# Nanobody mutations against a small ubiquitin-related modifier

The target is the small ubiquitin-related modifier of Panagrolaimus sp. JU765.

Target sequence: MSENEQKPQNNAEGGGIQAQDYIKLIVVGLDGIEVHFRVKYGASMEKLKKSYCECTGLHVNCFRFLFDGSRFGDEDTPKTLEMEENDVVQTFPELPCCLRCATAMKQK

Starting nanobody, numbered sequentially along the chain: DVQLQESGGGLVQAGGSLRLSCAASGSIDSFRRGGWWRQAPGKEREFVARIRRSGKTKLADSVKGRFTISIDSAENTLALQMNRLKPEDTAVYYCFATDRRAYWGQGTQVTVSS

Predicted structure:
Amino acid sequence: MSENEQKPQNNAEGGGIQAQDYIKLIVVGLDGIEVHFRVKYGASMEKLKKSYCECTGLHVNCFRFLFDGSRFGDEDTPKTLEMEENDVVQTFPELPCCLRCATAMKQK
Amino acid sequence: DVQLQESGGGLVQAGGSLRLSCAASGSIDSFRRGGWWRQAPGKEREFVARIRRSGKTKLADSVKGRFTISIDSAENTLALQMNRLKPEDTAVYYCFATDRRAYWGQGTQVTVSS
């Protein structure tokens, strides 16, 4: 008997962040500049990665994205990573693409 | 604006201990999380430890069992107790804390001689 009952099961107490809820994450690169994103708690981190790259004008392959020292993949979500409001994502350049990335970030 | 100020760095022999403190210009209890990163010469910045307001902690594998992170509400500081130090722990240590923004300290040098 497989039970894929969705939501309205035994959630007698409120609390916890729902998959459709948004949280704010702070993405910080080596230059110390913060970019703030609101992301759905259950949504793929791929969107955050792409949005960050659009803001910087650099390709997504130019960055390594870390949360609390651990690299995360596109399939991860804030929920699977157990993120909370205002958690920090750190970015680092990814070689060899990153020679161009570092230069382009300085350009605005 | 909140300012973070590290203290407690210095030179220590391998096997020794050191306690870093990070003072905040506002109440440390208002932050949702705080922690420490470090950067050794010629290396990328490396996560060391963080603590949430709930008391939940995470430490990097390289320091588990040797370092302890805590919040001292009475002294209004974020602390990192470092035991059994190794030369590879030599780095500039930066504290950070987050509220609605991320705040970073200026860093304090820790040097572990063999």
């Amino acid at each position: 008997m497989s039970e894929n009952e969705q939501k309205p099961q035994n959630n007698a107490e409120g609390g916890g962040i729902q998959a459709q809820d948004y949280i704010k994450l702070i993405v910080v690169g080596l230059d110390g500049i913060e970019v703030h994103f609101r992301v759905k708690y259950g949504a793929s981190m791929e969107k955050l990665k792409k949005s960050y790259c659009e803001c910087t004008g650099l390709h997504v392959n130019c960055f390594r994205f870390l949360f609390d020292g651990s690299r995360f993949g596109d399939e991860d979500t804030p929920k699977t990573l157990e993120m909370e409001e205002n958690d920090v994502v750190q970015t680092f350049p990814e070689l060899p693409c990153c020679l161009r990335c570092a230069t382009a970030m300085k350009q605005k | 604006d909140v300012q973070l100020q590290e203290s407690g760095g210095g030179l220590v022999q391998a096997g020794g201990s050191l306690r870093l403190s990070c003072a905040a210009s506002g109440s440390i209890d208002s932050f949702r999380r705080g922690g420490w990163w470090r950067q050794a010469p010629g290396k990328e910045r490396e996560f060391v430890a963080r603590i949430r307001r709930s008391g939940k902690t995470k430490l990097a594998d390289s320091v588990k069992g040797r370092f302890t992170i805590s919040i001292d509400s009475a002294e209004n500081t974020l602390a990192l107790q470092m035991n059994r130090l190794k030369p590879e722990d030599t780095a500039v240590y930066y504290c950070f804390a987050t509220d609605r923004r991320a705040y970073w300290g200026q860093g304090t040098q820790v040097t572990v001689s063999s």

All structures are computed, and every binding effect is a prediction rather than a measurement.

## R32N

The binder's R32, in CDR1, rests against target E85. The binding prediction for R32N is no change, and the starting design is retained. N32 hydrogen-bonds to the E85 backbone, perhaps trading one modest contact for another.

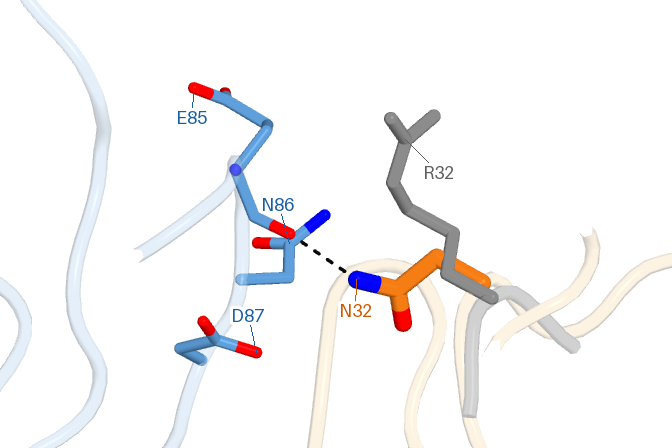
R32N near target E85, N86 and D87, with the old side chain gray, the new one orange and target residues blue. Here and below, any dashes link polar atoms that lie close in one sampled model; the description keeps to bonds found in a majority of the models.

## R33N and R100E

Binder R33 forms salt bridges with target D68 and D87, while R100, in CDR3, makes a backbone hydrogen bond to target K24. Given R33N and R100E, the binder is predicted to bind better, and both mutations carry forward. N33 hydrogen-bonds to D87 and E100 keeps the backbone bond, although binder K58 loses two hydrogen bonds. Glutamate may suit the positive K24 better than arginine, but neither mutation can be credited alone.

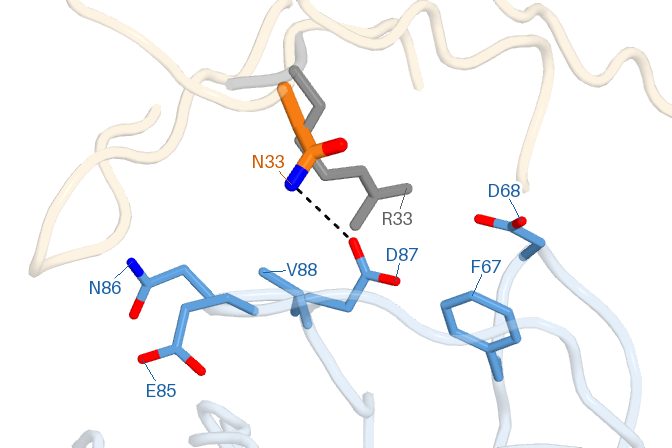
R33N among target F67, D68 and E85 through V88.

## R32N alongside N33 and E100

Binder R32 now lies against target E85 and N86. Modeling places R32N above the best design so far, and it is kept. N32 touches and hydrogen-bonds to N86, and binder N33 gains a bond to the N86 backbone. The two short amides appear to work together, so this mutation's value depends on its background.

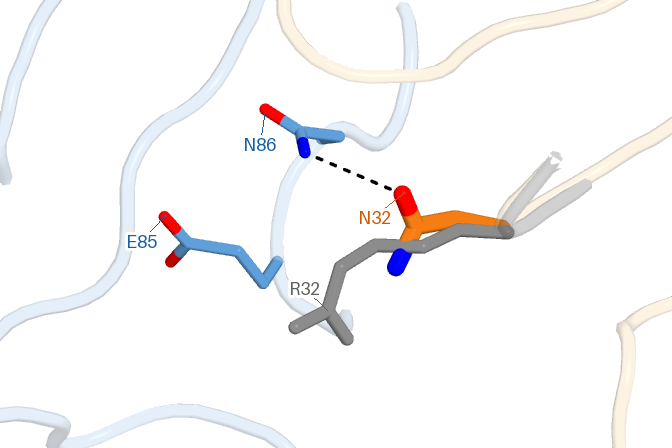
R32N beside target E85 and N86.

## D99K

Binder D99, in CDR3, hydrogen-bonds through its backbone to target N86. For the complex, D99K is predicted to be affinity-neutral and is not adopted. K99 keeps the bond, which probably explains why reversing the charge matters little.

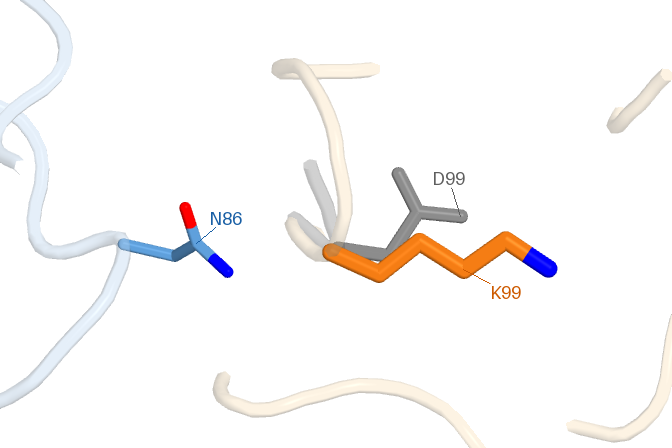
D99K beside target N86.

## G34M

Binder G34, in CDR1, has no steady target contact. In the model, G34M appears to impair binding and is dropped. M34 finds no partner either, and binder N33 loses its bond to the target's N86 backbone. The larger residue may disturb the loop's shape.

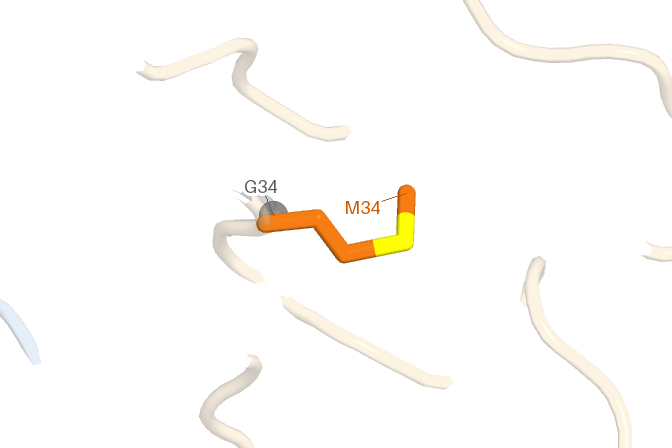
G34M, with no target residue close enough to draw.

## K56E and T98H

Binder K56, in CDR2, currently has no steady contact, while T98, in CDR3, hydrogen-bonds to the backbone of target N86. The K56E/T98H candidate is predicted to bind far less strongly than the best design so far and is discarded. E56 sits near the like-charged target E84, H98 meets target I26, and the pose shifts. Binder F96 and W104 gain contacts, but N32, E44 and R45 each lose one. Repulsion, the lost T98 bond or both could be responsible.

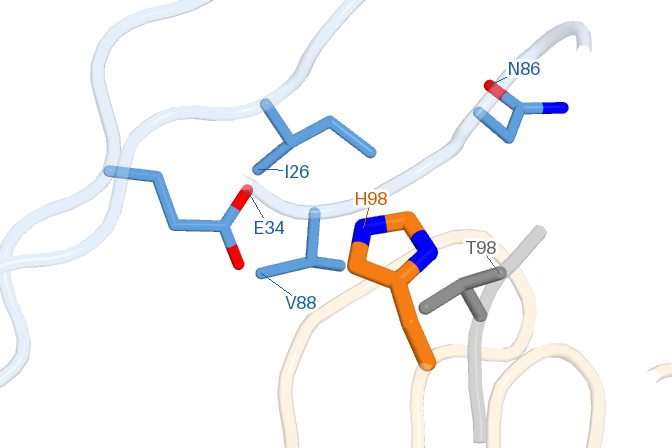
T98H among target I26, E34, N86 and V88.

## R52Q

Binder R52, in CDR2, forms salt bridges with target E84 and D87, lies against E84 and hydrogen-bonds to the E82 backbone. The computed call for R52Q is a large loss, so arginine stays. Q52 only rests against E84, suggesting that this acidic patch needs a positive partner.

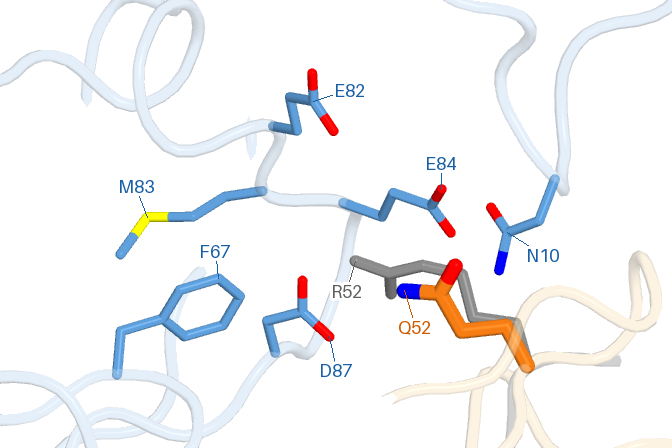
R52Q near target N10, F67, E82, M83, E84 and D87.

## N33G

Binder N33 hydrogen-bonds to target D87 and the N86 backbone. With N33G, the binder is expected to bind worse, and the mutation is set aside. G33 makes no steady contact, and neighboring N32 also loses its bond to N86. The amide at 33 probably helps hold CDR1 against this target loop.

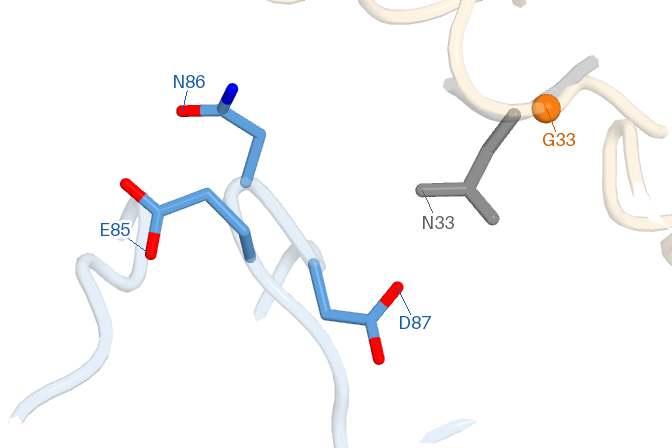
N33G beside target E85, N86 and D87.

## E100L

Binder E100 makes a backbone hydrogen bond to target K24. The prediction puts E100L below the best design so far, so glutamate remains. L100 keeps that bond, but binder N32 and N33 each lose a contact with target N86. Attraction to K24 may favor glutamate, though no salt bridge appears to confirm this.

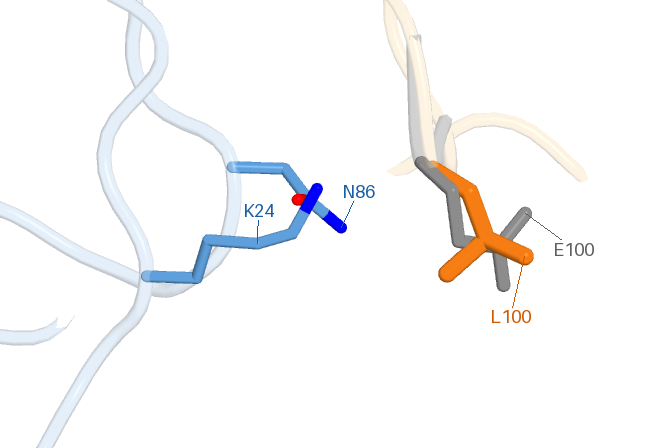
E100L near target K24 and N86.

## N32Y and R52N

Binder N32 touches and hydrogen-bonds to target N86, and R52 engages target E82, E84 and D87. Together, N32Y and R52N are predicted to reduce affinity sharply, and neither is kept. Y32 touches N86 without a hydrogen bond, while N52 bonds to E84 but cannot form salt bridges. Given the R52Q result, the missing charge could suffice, leaving the effect of Y32 unresolved.

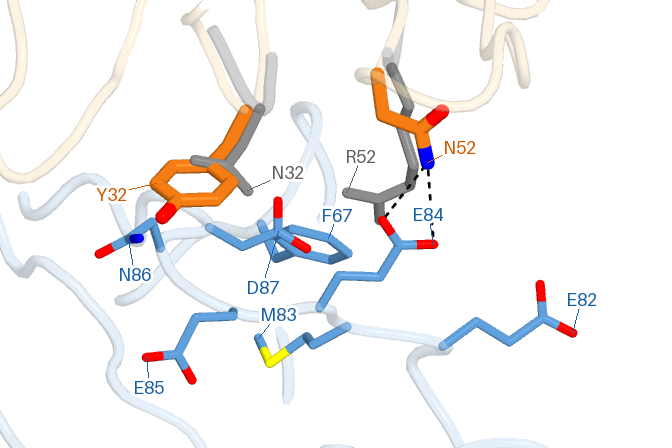
R52N and N32Y beside target F67 and E82 through D87.

## R50E

Binder R50, in CDR2, forms a salt bridge with target D68. As modeled, R50E appears to impair binding severely and is rejected. The candidate has no reliable placement on the target, so its contacts are unknown. Replacing an attractive charge pair with a repulsive one is a plausible cause.

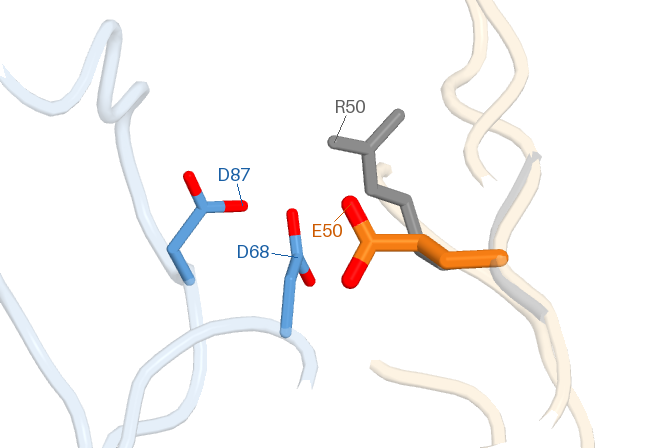
R50E laid onto the earlier design's pose, near target D68 and D87.

## D99H

Binder D99 contributes its backbone bond to target N86. The D99H candidate is expected to bind about as strongly as the best design so far, which stands. H99 preserves the bond as lysine does, again suggesting that the main chain does the work here.

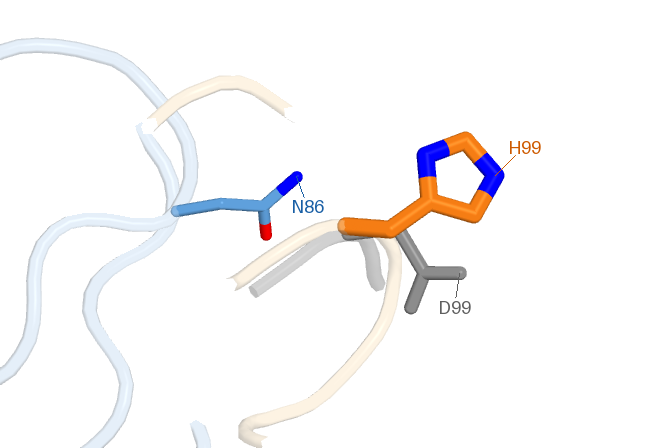
D99H beside target N86.

## R52K

Binder R52 pairs with target E84 and D87 and bonds to the E82 backbone. The predicted effect of R52K is a loss, and it is not retained. K52 keeps both salt bridges but lacks the E82 bond, and binder N32 and R45 each lose a hydrogen bond. The penalty is smaller than for glutamine, suggesting that charge supplies part of the benefit and arginine's branched hydrogen-bonding group adds more.

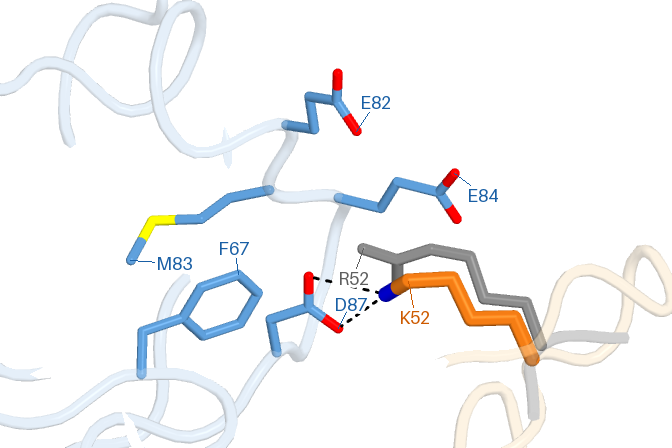
R52K near target F67, E82, M83, E84 and D87.

## D99I and E100R

Binder D99 and E100 make backbone bonds to target N86 and K24, respectively. Given D99I and E100R, the binder is predicted to bind far worse, and both are dropped. Both bonds disappear: I99 has no steady contact and R100 only grazes target E34 and H36. The starting design holds the K24 bond with R100, so beta-branched isoleucine may be distorting CDR3, but the two effects are not separated.

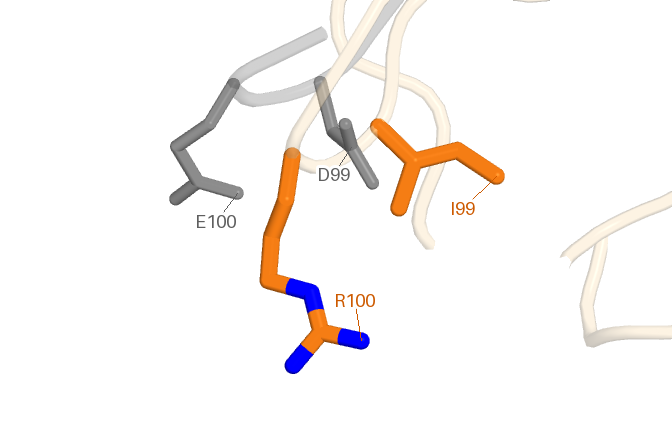
E100R and D99I, with the old binder laid onto the new pose and no target residue close enough to draw.

## R50G

Binder R50 supplies the salt bridge to target D68. Modeling ranks R50G far below the best design so far, and arginine is retained. Again, no dependable pose emerges. Glycine adds no negative charge, so losing the arginine seems sufficient to explain the results at this position.

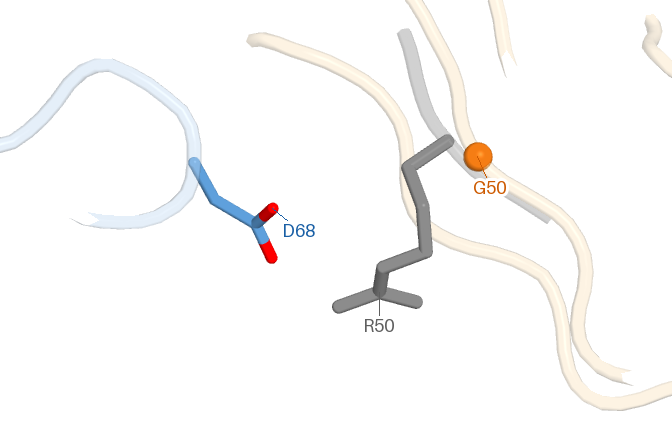
R50G beside target D68.

## A102L

Binder A102, in CDR3, makes a backbone hydrogen bond to target E34. For the complex, A102L is predicted to enhance affinity and is adopted. L102 keeps the bond and nestles against target I26, V28, E34 and V88, while binder W37 gains contact with V88. Leucine likely covers a hydrophobic strand surface that alanine is too short to reach.

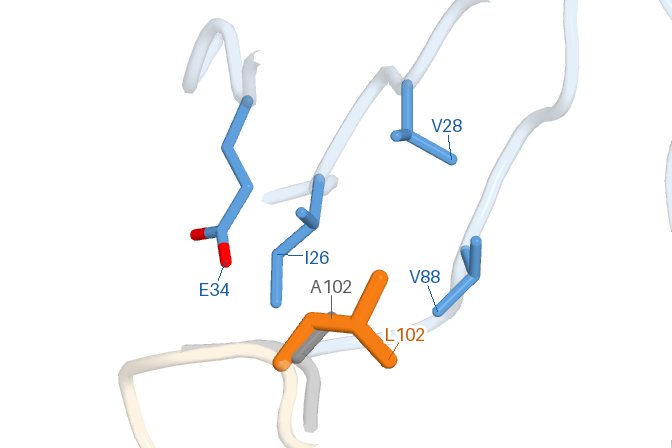
A102L among target I26, V28, E34 and V88.

## The final design

The best design overall carries R32N, R33N, R100E and A102L. It is predicted to bind far better than the start, with a confidently modeled interface.

Final sequence: DVQLQESGGGLVQAGGSLRLSCAASGSIDSFNNGGWWRQAPGKEREFVARIRRSGKTKLADSVKGRFTISIDSAENTLALQMNRLKPEDTAVYYCFATDERLYWGQGTQVTVSS

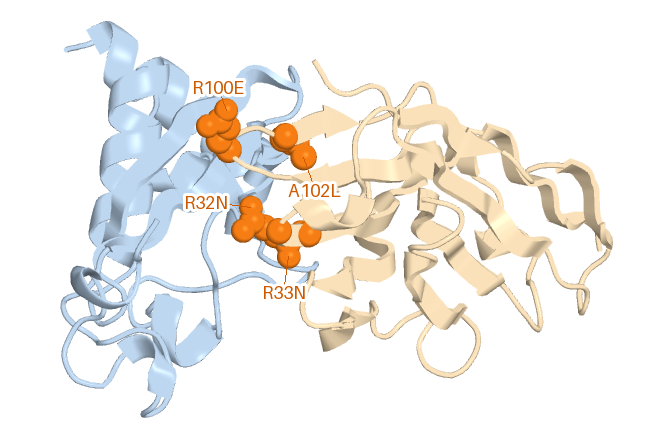
The final complex, with the target pale blue, the binder pale orange and side chains that differ from the start as orange spheres.

## What this target wants from a binder

The predictions favor arginine at binder positions 50 and 52, facing target D68 and the E82/E84/D87 patch. They also favor asparagines at 32 and 33 for hydrogen bonds to target N86 and D87, and leucine at 102 against target I26, V28 and V88.

Binder residues 98 to 100 hydrogen-bond to target N86 and K24. Position 99 accepts aspartate, lysine or histidine, while 100 prefers glutamate to leucine. Framework residues complete the modeled interface but are untested: W37 meets target V88 and Q90, E44 meets R64 and F92, R45 meets G29 and Q90, and F47 and K58 meet D68.

The predictions argue against replacing either key arginine, removing the side chain at 33 or adding bulk at 34. K56E with T98H, and D99I with E100R, are disfavored as pairs. Extra positive charge is not automatically helpful on this acidic surface, since the favored design has three fewer arginines than the start.